Target, a peroxiredoxin from Rhodobacterales: MNSIIKTGLIAAAIAMPAHAEPNPKLLTIVTSADPQIQLMAMVLTANAVAKGAEARVLLCGPAGDMALEDGPESVWAPQPPMKASSQGMLLNLMARSAVKVQVCAIYLPGKGSDASVLLQGVTAAAPDAMAAEIVDSRTTVLTF

Starting minibinder: SLEEIVFELAEMVKNGEITEIEFAEYIESLPEGEKQEFLEIAEKNKENKVLHRVAARVSPFPN

Folding the sequences together gives this model.
């Protein structure tokens, strides 16, 4: 087998298309440090997306750790019975759908960190943009 | 071998030469047999966080 690293690897920046839809909207807010609660929030969000929802995930407080490259074991260790972690499902959801994942605006300042500690694809949320999502009559807000 | 390529890509991510998203895109471009081989390699090397996270991105959707 040829080494394709040196001859075939193309660093492509793929711009994700914006999805402006009349579909139901879901905002999943996760605040819990509990790995089972985090995991269930991801399972429900993923299932909502499979039903056509335009979903967004907002991670606040301890749940912001789900978005860290070097986060605590609770976010990346598999949870019974599915052998899935909350961070693993988050990454899968981002890869398989247009779901936008963000941390609360005060998460990074609260840790004394900048965005370089976050998983690729995760940004900090602007509070006014989140408030607009929350008050949109199409949006269901779930909090975990 | 695919294994050699996979570990080289993981090192490139650690060095900042490519991103985990770019690594995942490469894996997604492979035939299904090689994609399954990658998932097995990652399962055997769970301590490598780059492999673990890329495997999560490319795994079938759990439900």
């Amino acid at each position: 087998m040829n080494s394709i690293i040196k001859t075939g690897l193309i660093a492509a920046a793929i711009a994700m298309p914006a999805h402006a839809e009349p579909n139901p909207k879901l905002l999943t807010i996760v605040t819990s440090a509990d790995p089972q609660i985090q995991l269930m929030a991801m399972v429900l969000t993923a299932n909502a997306v499979a039903k056509g929802a335009e979903a967004r995930v907002l991670l606040c407080g301890p749940a912001g750790d789900m978005a860290l490259e070097d986060g605590p074991e609770s976010v990346w260790a598999p949870q019974p019975p599915m052998k899935a972690s909350s961070q693993g499902m988050l990454l899968n959801l981002m890869a398989r759908s247009a779901v936008k994942v963000q941390v609360c605006a005060i998460y990074l300042p609260g840790k004394g960190s900048d965005a370089s500690v976050l998983l690729q694809g995760v940004t900090a949320a602007a509070p006014d943009a989140m408030a607009a999502e929350i008050v949109d009559s199409r949006t269901t807000v779930l909090t975990f | 071998s695919l294994e050699e390529i996979v570990f080289e890509l993981a090192e490139m991510v650690k060095n900042g030469e490519i991103t985990e998203i770019e690594f995942a895109e490469y894996i997604e471009s492979l035939p299904e047999g090689e994609k399954q081989e990658f998932l097995e390699i990652a399962e055997k090397n769970k301590e490598n966080k780059v492999l673990h996270r890329v495997a999560a991105r490319v795994s079938p959707f759990p439900n």

The site is a largely helical patch of the target that includes Asn47, Ala50, Trp76 and the stretch from Gln87 to Arg96, with Glu69 and Gln120 on loops. All structures here are computed, and the effect of each edit is inferred from the modelled interface rather than measured. The starting design, the current lead to begin with, has no reliably placed binding pose.

Trial 1 changes binder histidine 52 to phenylalanine, and predicted binding is stronger. The binder now settles into a defined pose, with Phe52, on its fourth helix, resting against target Trp76. A nonpolar ring is probably a better partner for the tryptophan than the more polar histidine. This design becomes the current lead.

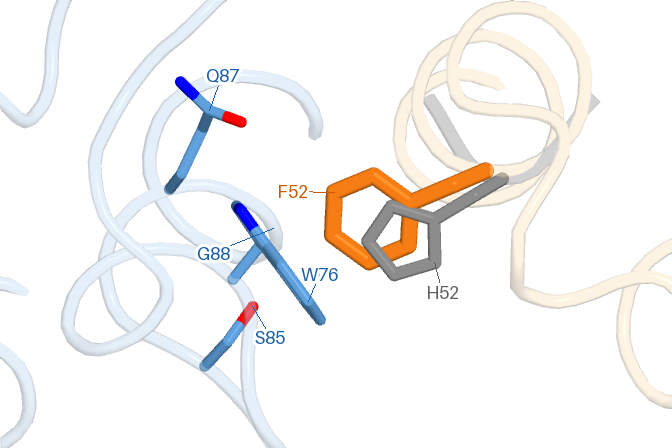
Histidine 52 to phenylalanine near target Trp76 and Gln87, with the old side chain gray, the new one orange and target residues blue. Dashes in these pictures mark polar contacts in a single prediction; the text goes by what most predictions agree on, which may be fewer bonds.

Trial 2 pairs glutamate 28 to lysine with arginine 53 to glutamine. Computed binding drops sharply, and the pose becomes uncertain. In the current lead, Glu28 on the second helix forms a salt bridge with target Arg96, while Arg53 lies against target Glu69 and Leu91 and hydrogen bonds to the Glu69 backbone. Lysine would put a positive charge opposite Arg96, and glutamine lacks arginine's reach and charge. Either could be responsible.

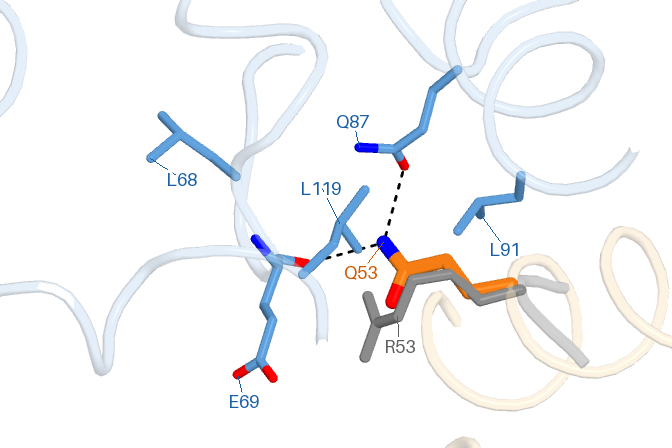
Arginine 53 to glutamine, with target Glu69, Gln87 and Leu91.

In trial 3, threonine 19 to glutamine and valine 58 to tryptophan are together predicted to impair binding severely. Loop residue Thr19 had rested on target Gln120, and Val58 had made a backbone hydrogen bond to target Arg96. No dependable pose remains. A bulky tryptophan might disturb that close backbone approach, though its effect cannot be separated from the other edit.

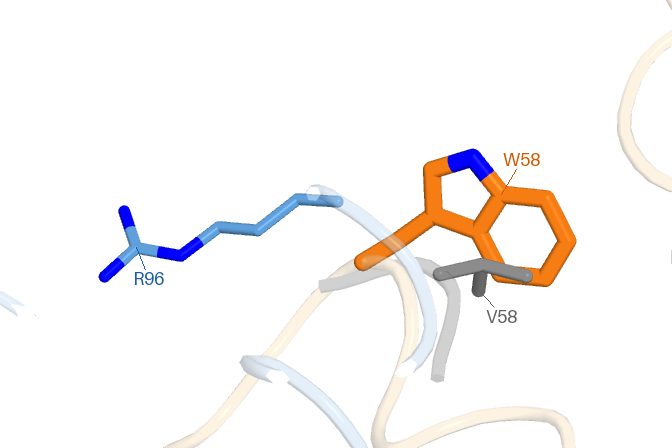
Valine 58 to tryptophan, beside target Arg96.

Trial 4 makes two conservative edits, glutamate 20 to aspartate and asparagine 63 to glutamine, and the modelled interaction gets stronger. Asp20, on the second helix, stays near the like charge of target Glu69, and the backbone hydrogen bonds from binder residues 20 and 21 to target Gln120 disappear. Terminal residue 63 has no lasting contact before or after. Phe52 does gain packing against target Gln87, but the contacts do not show which edit helps. Both are carried into the current lead.

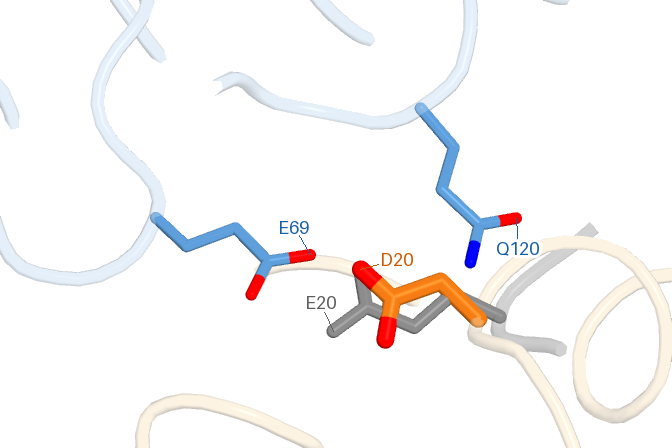
Glutamate 20 to aspartate, with target Glu69 and Gln120.

Trial 5 changes proline 62 to glutamine in the binder's tail, and computed binding goes up by a large margin. The proline only grazed target Met89, whereas Gln62 packs against target Asn92 and hydrogen bonds to it through the backbone. Its neighbours engage too: Pro60 gains a backbone hydrogen bond to Asn92, and Gln63 now hydrogen bonds to target Asn47 and rests on Ala50. Replacing proline frees a backbone NH and relaxes the chain's geometry, which plausibly lets the tail lie along the target. The edit joins the current lead.

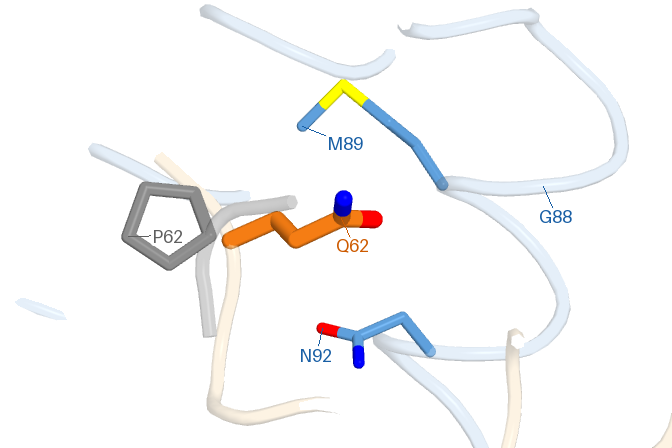
Proline 62 to glutamine, with target Gly88, Met89 and Asn92.

Trial 6, phenylalanine 52 to asparagine, is strongly disfavored by the calculation. The small polar side chain keeps none of the ring's packing on target Trp76 and Gln87, and binder Gln63 also loses its hold on Asn47 and Ala50. Together with trial 1, this suggests that position 52 needs a broad nonpolar surface.

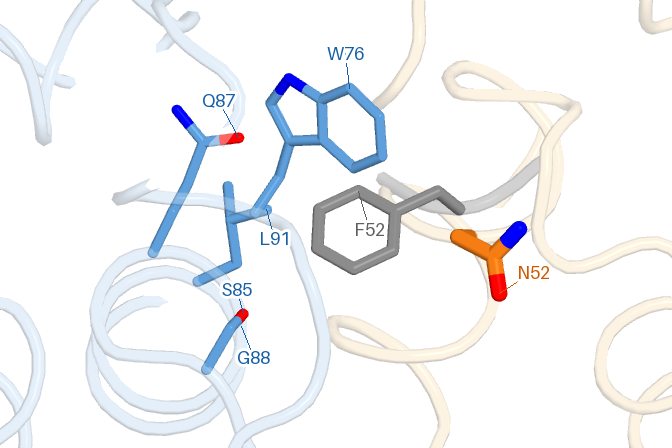
Phenylalanine 52 to asparagine, with target Trp76, Gln87 and Leu91.

With phenylalanine 52 to methionine and arginine 57 to histidine in trial 7, predicted binding is much weaker. The binder can no longer be placed with confidence. Methionine is nonpolar but has no flat ring to offer Trp76. Histidine is probably too short to copy Arg57, which extends from the fourth helix across target Leu91 and Ala95 to hydrogen bond with the Gln120 backbone. The pair does not reveal whether methionine alone would serve.

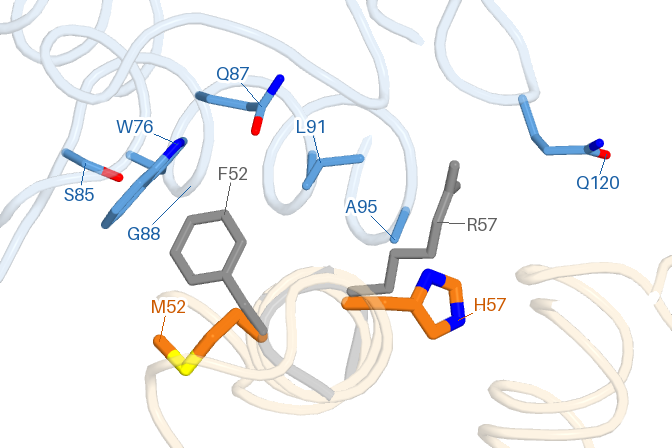
Arginine 57 to histidine and phenylalanine 52 to methionine, laid onto the earlier design's pose, with target Trp76, Leu91, Ala95 and Gln120.

Trial 8 takes aspartate 20 to serine, and computed binding goes down. Serine removes the like-charge pairing with target Glu69 and only brushes Gln120. Relieving a repulsion might be expected to help, so the contacts do not explain this result.

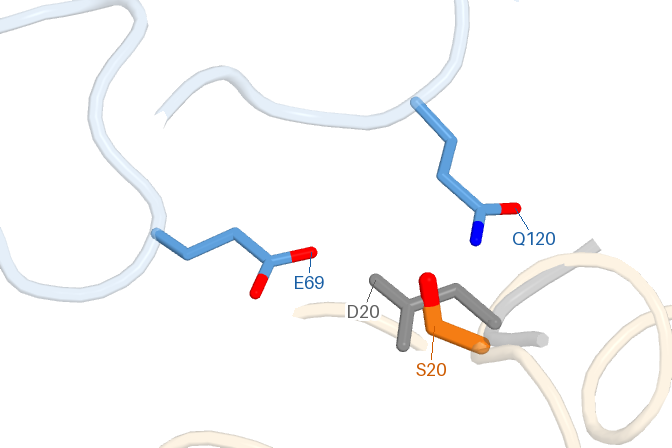
Aspartate 20 to serine, with target Glu69 and Gln120.

Trial 9 changes arginine 57 to glutamine, and the modelled interaction gets far weaker. Gln57 still lies against target Leu91 and Ala95, but the hydrogen bond to the Gln120 backbone is gone. Packing alone seems insufficient here: arginine's long chain covers the nonpolar residues while also delivering a charged donor to the loop beyond.

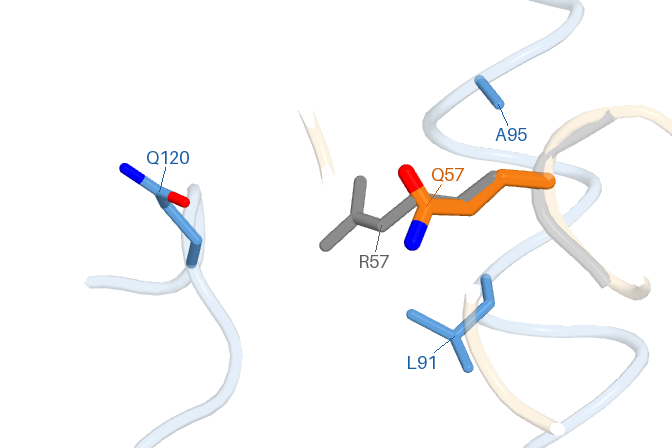
Arginine 57 to glutamine, with target Leu91, Ala95 and Gln120.

Trial 10 combines isoleucine 21 to lysine with phenylalanine 61 to tyrosine, and the calculation heavily disfavors the pair. Ile21 had packed against target Gln120, where lysine makes no lasting contact. Phe61, in the tail, had nestled among target Ala46, Val49, Leu93 and Arg96, but the pose shifts and Tyr61 lies on Met82 and Ala84 instead. New contacts appear, including a hydrogen bond from Gln62 to the target's Trp76 backbone, while Arg53 leaves Glu69. A hydroxyl may fit poorly in the mostly nonpolar Phe61 pocket, although the lysine could also drive the move.

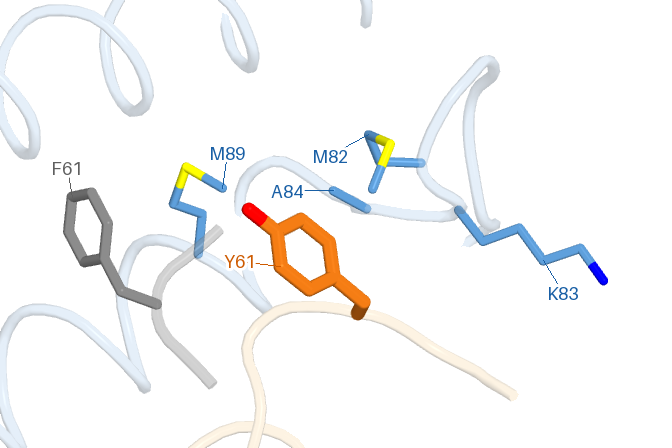
Phenylalanine 61 to tyrosine, with the old binder laid onto the new pose, near target Met82, Ala84 and Met89.

In trial 11, aspartate 20 to leucine and isoleucine 21 to valine make predicted binding much weaker, leaving no well-defined pose. Leucine removes the charge near target Glu69, and valine trims the side chain that rested on Gln120. Lost packing could contribute, but neither edit is isolated.

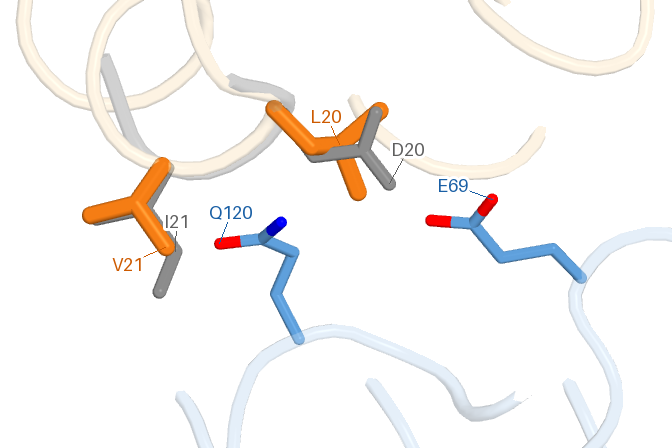
Aspartate 20 to leucine and isoleucine 21 to valine, laid onto the earlier design's pose, with target Glu69 and Gln120.

Trial 12, alanine 56 to phenylalanine, is predicted to impair binding greatly. Both residues sit against target Gly88 and Leu91 and make a backbone hydrogen bond to Asn92, so the contacts alone do not account for the drop. One inference is that the fourth helix approaches the target so closely here that a large ring crowds the fit.

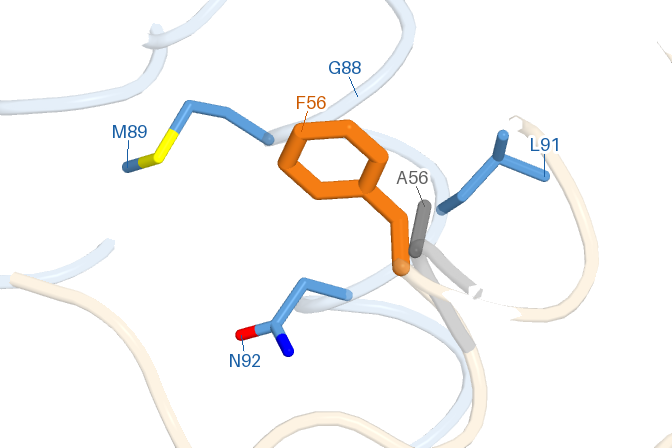
Alanine 56 to phenylalanine, with target Gly88, Leu91 and Asn92.

Trial 13 edits the tail twice, glutamine 62 to lysine and glutamine 63 to methionine, and the modelled interaction gets weaker. Lys62 keeps the backbone hydrogen bond to target Asn92 but packs on Met89 instead. Met63 still rests on Ala50 but lacks the amide that bonded to Asn47. Either change could explain the decline.

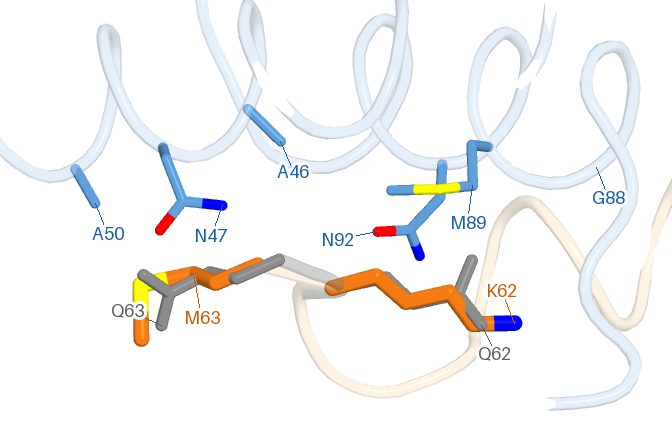
Glutamine 62 to lysine and glutamine 63 to methionine, with target Asn47, Ala50, Met89 and Asn92.

Trial 14 shortens glutamine 62 to asparagine, and predicted binding is weaker. The backbone hydrogen bond to target Asn92 survives, but the packing there is lost, and binder Gln63 lets go of Asn47 and Ala50. A free backbone NH is apparently only part of the benefit at position 62, with glutamine's length also helping to seat the tail.

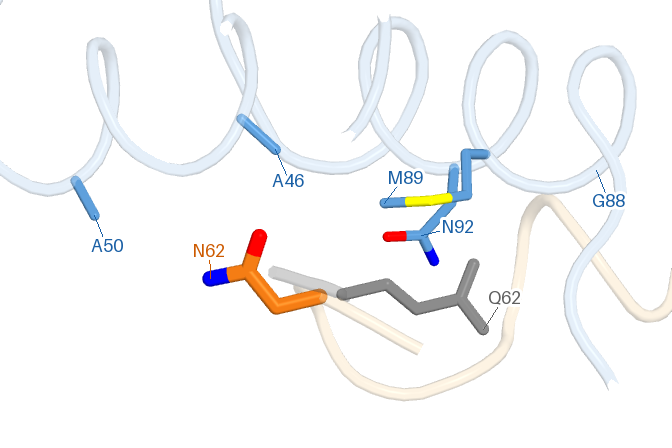
Glutamine 62 to asparagine, with target Ala50, Met89 and Asn92.

Trial 15 brings glutamate 28 to asparagine together with alanine 56 to proline. Computed binding falls steeply, and the binder has no settled placement. Neutral asparagine cannot form the salt bridge with target Arg96, and proline is likely to distort the helix where Ala56 meets Gly88, Leu91 and Asn92. Their shares are unknown.

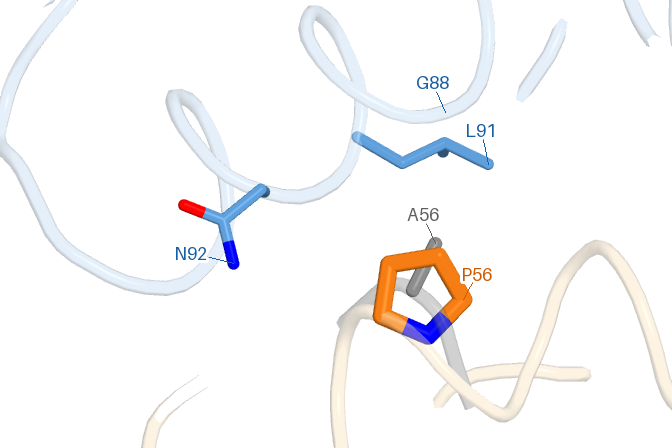
Alanine 56 to proline, with target Gly88, Leu91 and Asn92.

Trial 16, aspartate 20 to asparagine with valine 58 to lysine, is strongly disfavored by the calculation. Again the pose is uncertain. Asparagine neutralizes the position near target Glu69, while lysine adds a positive charge where the binder's backbone bonds to target Arg96. Repulsion from Arg96 is possible, but the edit at position 20 may matter as well.

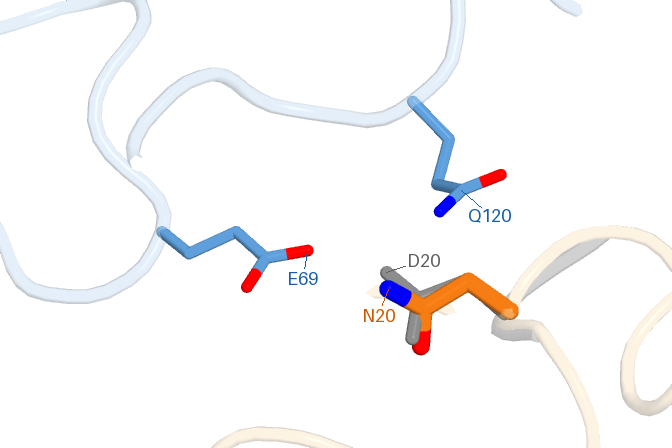
Aspartate 20 to asparagine, laid onto the earlier design's pose, with target Glu69 and Gln120.

The best design overall comes from trial 5 and carries Asp20, Phe52, Gln62 and Gln63. Its predicted binding is far stronger than that of the start, and its interface is modelled with confidence.

Final minibinder: SLEEIVFELAEMVKNGEITDIEFAEYIESLPEGEKQEFLEIAEKNKENKVLFRVAARVSPFQQ

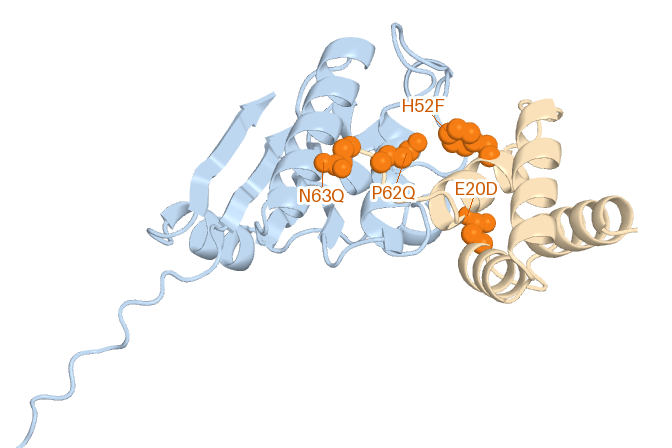
The final complex, with the target pale blue, the binder pale orange and side chains that differ from the start as orange spheres.

The predictions favor a binder whose fourth helix and tail carry the interface. The helix does best with a nonpolar ring at 52 against target Trp76 and Gln87, a small alanine at 56 against Gly88 and Leu91, and arginine at 57 reaching the Gln120 backbone. The tail makes backbone hydrogen bonds to target Asn92 and Arg96, with glutamine preferred at 62 and Gln63 reaching Asn47. Aspartate is favored over serine at 20 despite nearby target Glu69.

The case for keeping Phe61 in its nonpolar pocket, Glu28 opposite target Arg96, Arg53 by Glu69, Thr19 and Ile21 on Gln120, and Val58 is less direct, since these change only in paired edits. The calculations argue against polar replacements at 52, bulk at 56, a shorter side chain at 57 and proline or asparagine at 62, and more tentatively against proline at 56 or added positive charge near target Arg96.